The surface this binder covers spans strands, loops and a stretch of helix on a DUF3830 family protein from Eubacteriales. It mixes exposed hydrophobic side chains with charged ones and with backbone groups open to hydrogen bonding.

The target sequence: MAKYFMEFEKGGRFEIELDYDAPMTAAAFKAFMEENNGYQALCLQGRFSGEEMYFPAKLGAKERENKNTKPCRGCLYFNPDPEWSAVCIYWGDETPIRERYHNLFAHLKGDMEELTEVGTRIWQKGGETVVLKREDE

The starting design, a 69-residue minibinder: MTLEEIAEAAMYLIDISPTSNRSYKNSIERAAELGIEKSRIYIKFAIMDWKLFSEDNGEELNELIKELE

Predicted starting complex, target first:
Amino acid sequence: MAKYFMEFEKGGRFEIELDYDAPMTAAAFKAFMEENNGYQALCLQGRFSGEEMYFPAKLGAKERENKNTKPCRGCLYFNPDPEWSAVCIYWGDETPIRERYHNLFAHLKGDMEELTEVGTRIWQKGGETVVLKREDE
Amino acid sequence: MTLEEIAEAAMYLIDISPTSNRSYKNSIERAAELGIEKSRIYIKFAIMDWKLFSEDNGEELNELIKELE
């Protein structure tokens, strides 16, 4: 059984626990990781200052599902837009002001205070590389 | 236009907080360290994300995105 992780270049490693309330996106992520173990991207501060960071990833899911109306730290969602598909990471506590939620497909596990440190660092100092890993149990 | 010129034009058109501007500038520099092709991808994503924040400069930002395609 595979486990999934994301690791940030300046520190922070978190398990990715899939959320099957987004079954098509979760399946797409699993398939993406079968072919792209070690996928590296630049994680960028998102337009919601203090809440969100994201990285480009064409996971392949095309449908919107599992709209998230109450995000919390560690929520991962996927933007299936064909031009700028991305994985978005909520790391803040503030409720988003705008109603533009993507597919909530996973939850980060680990030290959530460390996740806040990572998000704050990227928000204040700029993007860092992130690596997605699949590890067999 | 060079990638640096495109990034600077986008920063001028995207009127956001000083913290977000600093993060954006540093991210462009980091993307350049990763290589020209990777730089183009990340500059495009940043412009597309911040364009949703701009009320008045969408067409100009779209032209910058076309420069990256």

The binder meets this surface mainly with its second and third helices. Every structure and binding effect here comes from computer prediction, not laboratory measurement.

Q: Imagine a mutant that differs from the starting design only by histidine in place of Phe53. How would its affinity compare?

A: Lower, in the prediction, so the starting design remains the current lead. Phe53, in the third helix, has no steady target contact, yet the mutant cannot be placed with confidence. The contacts do not explain this.

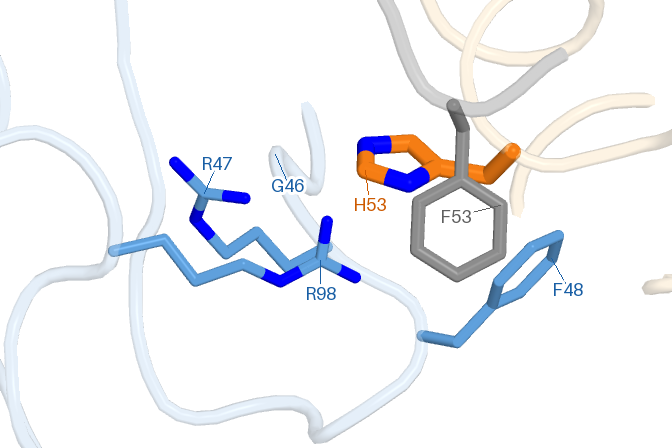
Histidine in place of Phe53 near target Gly46, Arg47, Phe48 and Arg98, with the old side chain gray, the new one orange and target residues blue. Only one of the repeated predictions is pictured each time, with dashes for its possible hydrogen bonds; the description keeps to bonds found in a majority of the models.

Q: Do glutamine in place of Arg22, leucine in place of Asn26 and valine in place of Met48 cost us any binding?

A: No, predicted binding holds, and the current lead stays. Position 22 only grazes target Gln124 either way. Leu26 gives up asparagine's hydrogen bond to the backbone of target Lys125 but still lies against that residue, and Val48 rests on target Trp84 as methionine does. These positions seem to have some latitude.

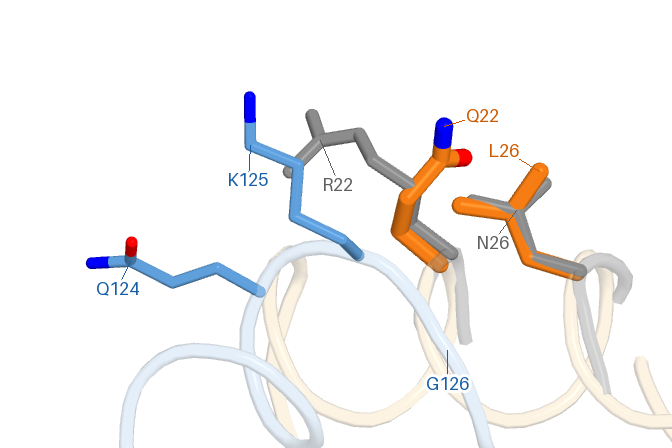
Leucine in place of Asn26 and glutamine in place of Arg22, with target Gln124, Lys125 and Gly126.

Q: Take phenylalanine in place of Arg30, leucine in place of Phe45 and alanine in place of Met48. Gain or loss?

A: A large predicted loss, with no reliable pose, so we discard it. In the current lead, Arg30 forms a salt bridge with target Glu9, Phe45 nestles against target Tyr54, Pro56 and Trp84, and Met48 also meets Trp84. The swaps remove a charge pair and shrink the hydrophobic surface, and either could be responsible.

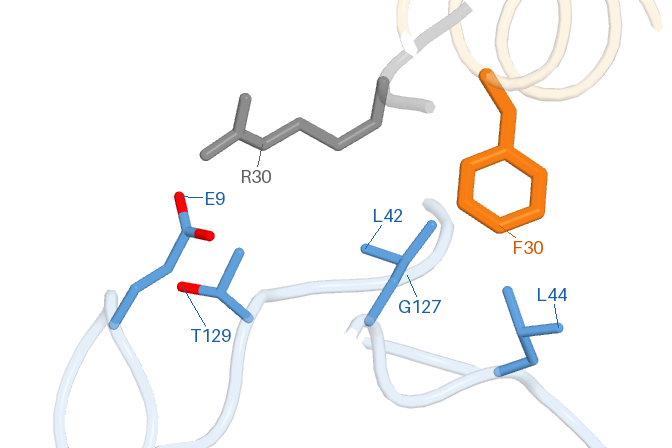
Phenylalanine in place of Arg30, laid onto the earlier pose, with target Glu9, Leu42, Leu44, Gly127 and Thr129.

Q: How would affinity compare with lysine in place of Asn21 and valine in place of Ala46?

A: It is predicted to be higher, and this mutant becomes the current lead. Loop position 21 makes no steady contact before or after. Ala46 brushes target Tyr54, while valine also just reaches target Leu44. A little more hydrophobic bulk may suit that spot, though the swaps are not tested apart.

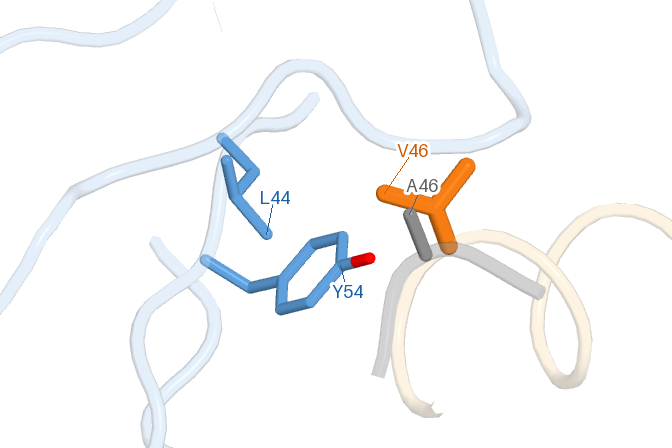
Valine in place of Ala46, with target Leu44 and Tyr54.

Q: Is there a price for leucine in place of Ser20 and phenylalanine in place of Tyr42?

A: Yes, a steep one in the model, which finds no dependable pose. We keep the current lead. There, the binder's Ser20 hydrogen-bonds to target Ser49, while its Tyr42 bonds to the backbone of target Leu42 and leans on Leu42, Leu44 and Pro56. Both swaps remove a hydroxyl, so we cannot say which matters.

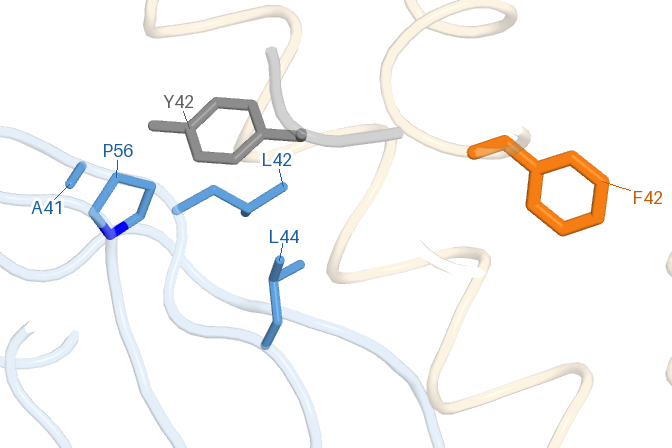
Phenylalanine in place of Tyr42, laid onto the earlier pose, with target Ala41, Leu42, Leu44 and Pro56.

Q: Would you call lysine in place of Ser20, with aspartate in place of Tyr42, a gain or a loss?

A: A heavy computed loss, again without a trustworthy pose, and the current lead stands. Aspartate would put a charge against the target's hydrophobic leucines and proline, which is usually costly. Lysine may also be too long for the loop site that serine occupies.

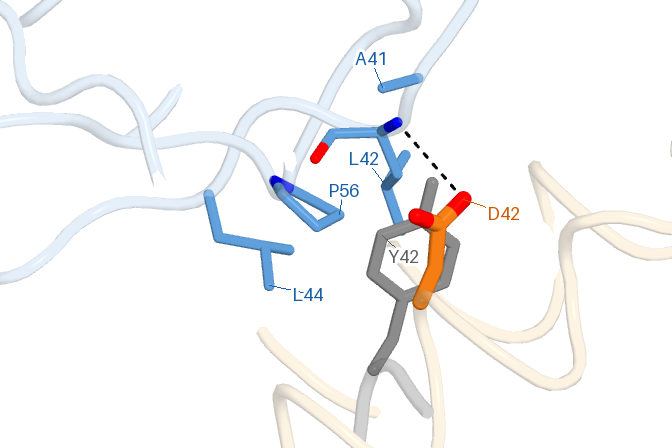
Aspartate in place of Tyr42, with target Ala41, Leu42, Leu44 and Pro56.

Q: Suppose the only swap is glycine in place of Ser27. Where does affinity go?

A: Far lower, by prediction, so the swap is dropped. Ser27, in the second helix, hydrogen-bonds to the backbone of target Gly127, and the mutant has no confident placement. Glycine lacks the hydroxyl and tends to loosen helices, and both effects may contribute.

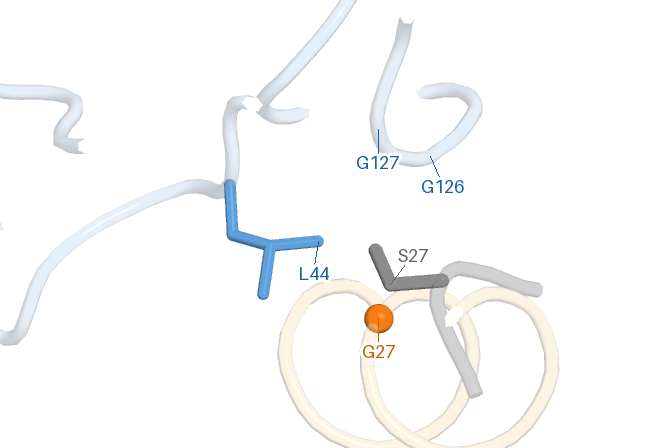
Glycine in place of Ser27, with target Leu44, Gly126 and Gly127.

Q: Do we give up anything with aspartate in place of Ser27 and glutamate in place of Asp49?

A: Yes, predicted binding falls sharply and the pose becomes uncertain, so neither is kept. Aspartate cannot donate a hydrogen bond as serine can, which may spoil the link to target Gly127. Glutamate lengthens a side chain that sits against target Arg47 and Tyr54, where Asp49 bonds to the Arg47 backbone. Either swap could be at fault.

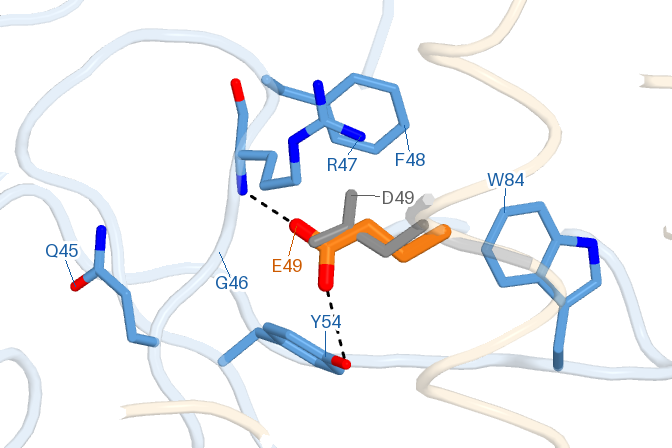
Glutamate in place of Asp49, with target Gln45, Gly46, Arg47, Phe48, Tyr54 and Trp84.

Q: In your view, is threonine in place of Phe45 a gain or a loss?

A: Seemingly a large loss, as the model no longer settles on a pose. The current lead is unchanged. Its Phe45 touches target Tyr54, Pro56, Trp84 and Ser85, and small, polar threonine probably cannot fill that largely aromatic site. This time the effect belongs to position 45 alone.

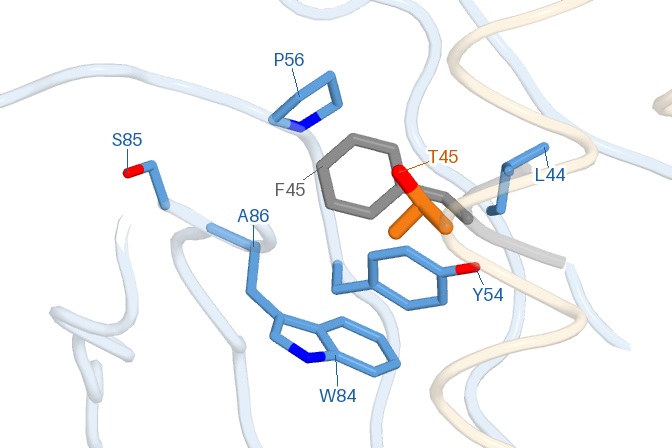
Threonine in place of Phe45, with target Leu44, Tyr54, Pro56, Trp84, Ser85 and Ala86.

Q: Picture asparagine in place of Glu69, at the binder's very end. How does affinity compare?

A: Modelled affinity rises, and this becomes the current lead. Glu69 lies close to target Glu83, like charge against like, whereas neutral asparagine merely skims it. Relief of repulsion is the likely reason. Elsewhere, the binder's Ser27 and Arg30 gain hydrogen bonds to target Gln45 and Thr129, while its Ser20, Ser23 and Tyr24 lose bonds.

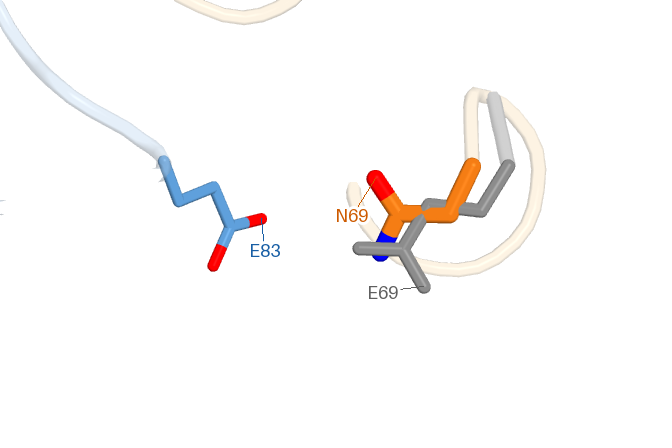
Asparagine in place of Glu69, with target Glu83.

Q: Do leucine in place of Arg30, valine in place of Ala31 and glutamine in place of Leu52 cost binding?

A: Yes, a great deal in the prediction, leaving no credible pose, and we set them aside. Leucine cannot replace Arg30's salt bridge to target Glu9 or its hydrogen bond to Thr129. Valine adds bulk beside target Leu42, and glutamine makes the contact with target Phe48 polar. Both mutants lacking Arg30 fare badly, although each carries other swaps.

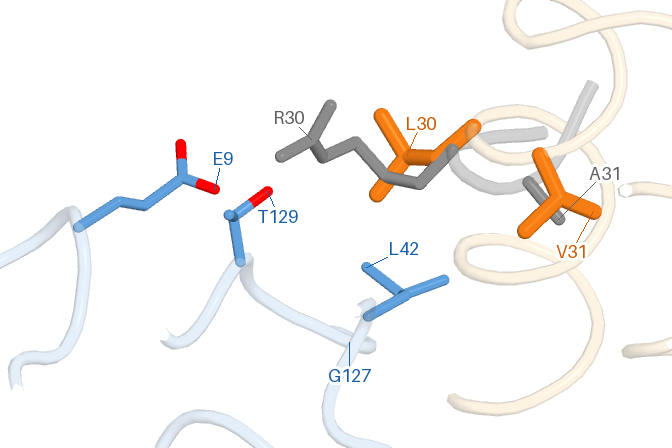
Leucine in place of Arg30 and valine in place of Ala31, with target Glu9, Leu42, Gly127 and Thr129.

Q: Gain or loss for alanine in place of Tyr42, arginine in place of Met48 and threonine in place of Gly58?

A: A predicted gain, and all three enter the current lead. Ala42 gives up tyrosine's hydrogen bond and only lightly meets target Leu42 and Leu44, while the binder's Leu34 settles onto target Leu42 and Thr129. Arg48 still lies on target Trp84, where a positive charge can suit an aromatic ring. Thr58 has no steady contact but might firm up the fourth helix.

No single swap can claim the credit. Still, tyrosine is dispensable here, so the earlier losses involving it may owe something to the Ser20 swaps.

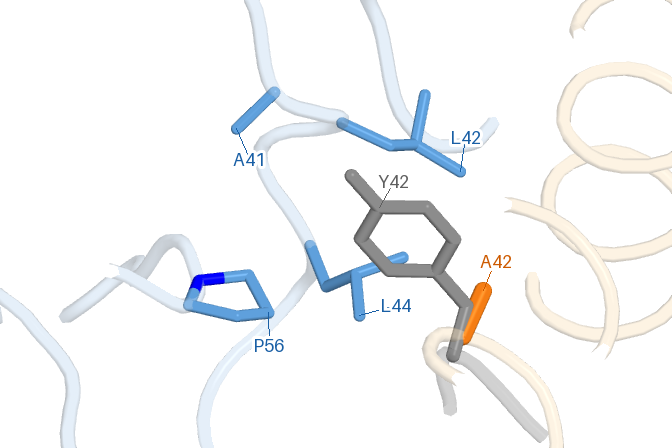
Alanine in place of Tyr42, with target Ala41, Leu42, Leu44 and Pro56.

Q: What happens to affinity with glycine in place of Leu52 and phenylalanine in place of Asn57?

A: It is computed to be much lower, so the current lead stays. Leu52 now rests against target Arg47, which glycine hardly reaches, and position 57 has no steady contact either way. Lost packing and a looser third helix are plausible causes, though the phenylalanine may share the blame.

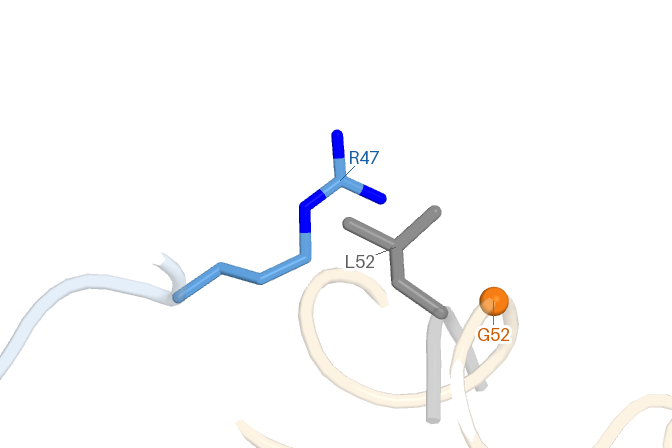
Glycine in place of Leu52, with target Arg47.

Q: Does it cost anything to put alanine in place of Val46 and alanine in place of Ser54?

A: Yes, predicted binding weakens, and neither is kept. The binder's position 54 stays out of steady contact, and position 46 grazes target Leu44 and Tyr54 with either side chain. The contacts reveal little, but valine is on the better side of both comparisons with alanine, each time alongside another swap.

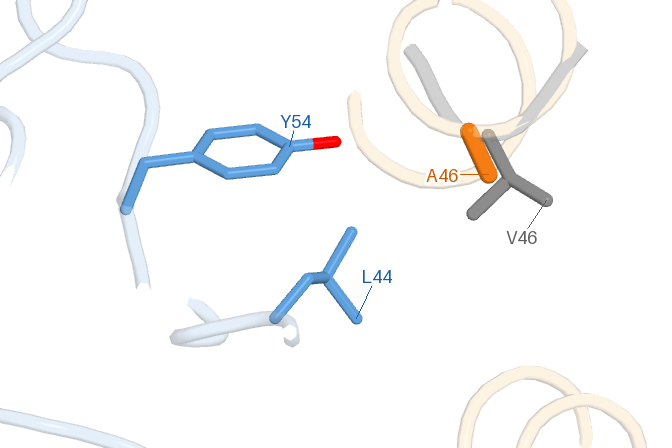
Alanine in place of Val46, with target Leu44 and Tyr54.

Q: How would you judge leucine in place of Lys38, proline in place of Lys44 and histidine in place of Arg48?

A: A severe predicted loss with no convincing pose, so we hold on to the current lead. Lys38 is only just in reach of target Gln40, but Lys44 pairs with target Glu83, and both it and Arg48 lie on Trp84. Proline removes that salt bridge and probably distorts the third helix, making it the main suspect among the three.

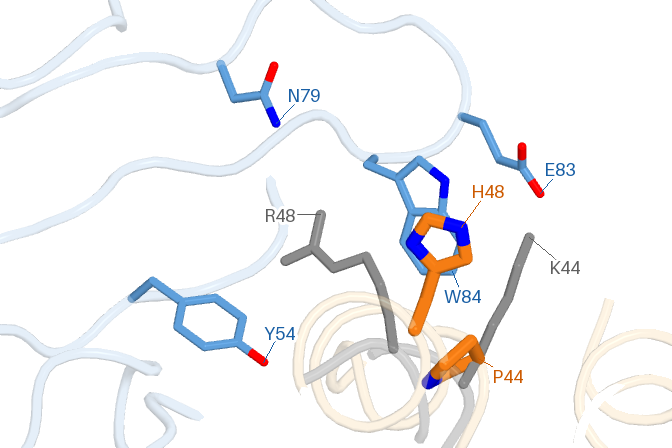
Proline in place of Lys44 and histidine in place of Arg48, laid onto the earlier pose, with target Tyr54, Asn79, Glu83 and Trp84.

Q: Imagine leucine in place of Ala32, leucine in place of Ile43 and tyrosine in place of Trp50. How would affinity compare?

A: Higher, the model says, and this mutant becomes the current lead. None of these positions has a steady target contact just before or after the swaps, so the effect may come through the binder's own packing. Its Lys38 gains a hydrogen bond to target Gln40 and its Ala42 closes onto target Leu42, while its Ser23, Tyr24 and Leu34 lose contacts.

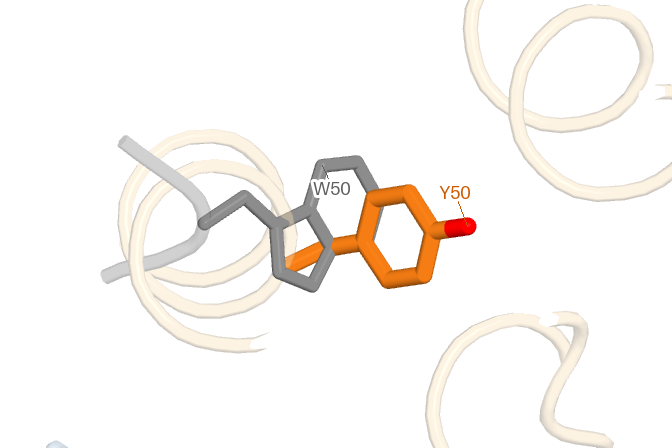
Tyrosine in place of Trp50, with no target residue near enough to draw.

Q: Do leucine in place of Lys44 and glutamate in place of Asp49 cost us binding?

A: Yes, the predicted loss is large, and both are discarded. Leu44 loses lysine's salt bridge to target Glu83 and its contact with Trp84. Glu49 gains hydrogen bonds to target Tyr54 and the Arg47 backbone, but the binder's Lys38, Ala42 and Val46 lose their holds. The missing charge pair is a likely cause, though the longer glutamate may also shift the helix.

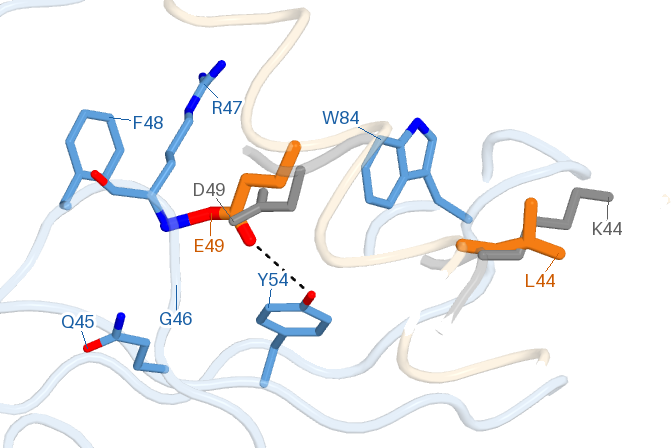
Glutamate in place of Asp49 and leucine in place of Lys44, the old binder laid onto the new pose, with target Gln45, Gly46, Arg47, Phe48, Tyr54 and Trp84.

The current lead is therefore the best design overall, with a confidently modelled interface and far better predicted binding than the start. It carries forward Lys21, Leu32, Ala42, Leu43, Val46, Arg48, Tyr50, Thr58 and Asn69.

Its sequence: MTLEEIAEAAMYLIDISPTSKRSYKNSIERALELGIEKSRIALKFVIRDYKLFSEDNTEELNELIKELN

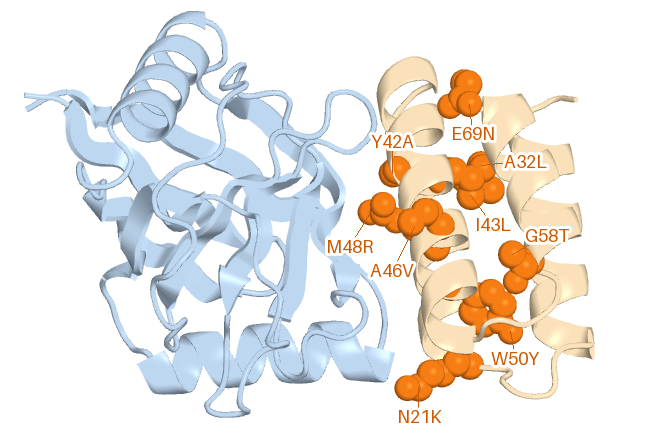
The final complex, with the target pale blue, the binder pale orange and side chains that differ from the start as orange spheres.

So what does this target want? The predictions favor a large aromatic side chain at binder position 45, against target Tyr54, Pro56 and Trp84, and serine at 27, bonded to the Gly127 backbone. They also favor phenylalanine over histidine at 53, which ends up against target Arg47. Single swaps support all three.

On evidence from combined swaps, they favor positive side chains at binder positions 30 and 44, facing target Glu9 and Glu83. Small hydrophobic residues at 42 and 46 suit the target's Leu42 and Leu44, while methionine, valine or arginine at 48 can cover Trp84.

The predictions argue against a negative side chain at binder position 69, near target Glu83, and against glycine or proline in the contact helices. Less firmly, they discourage enlarging the binder's Ser20 or lengthening its Asp49.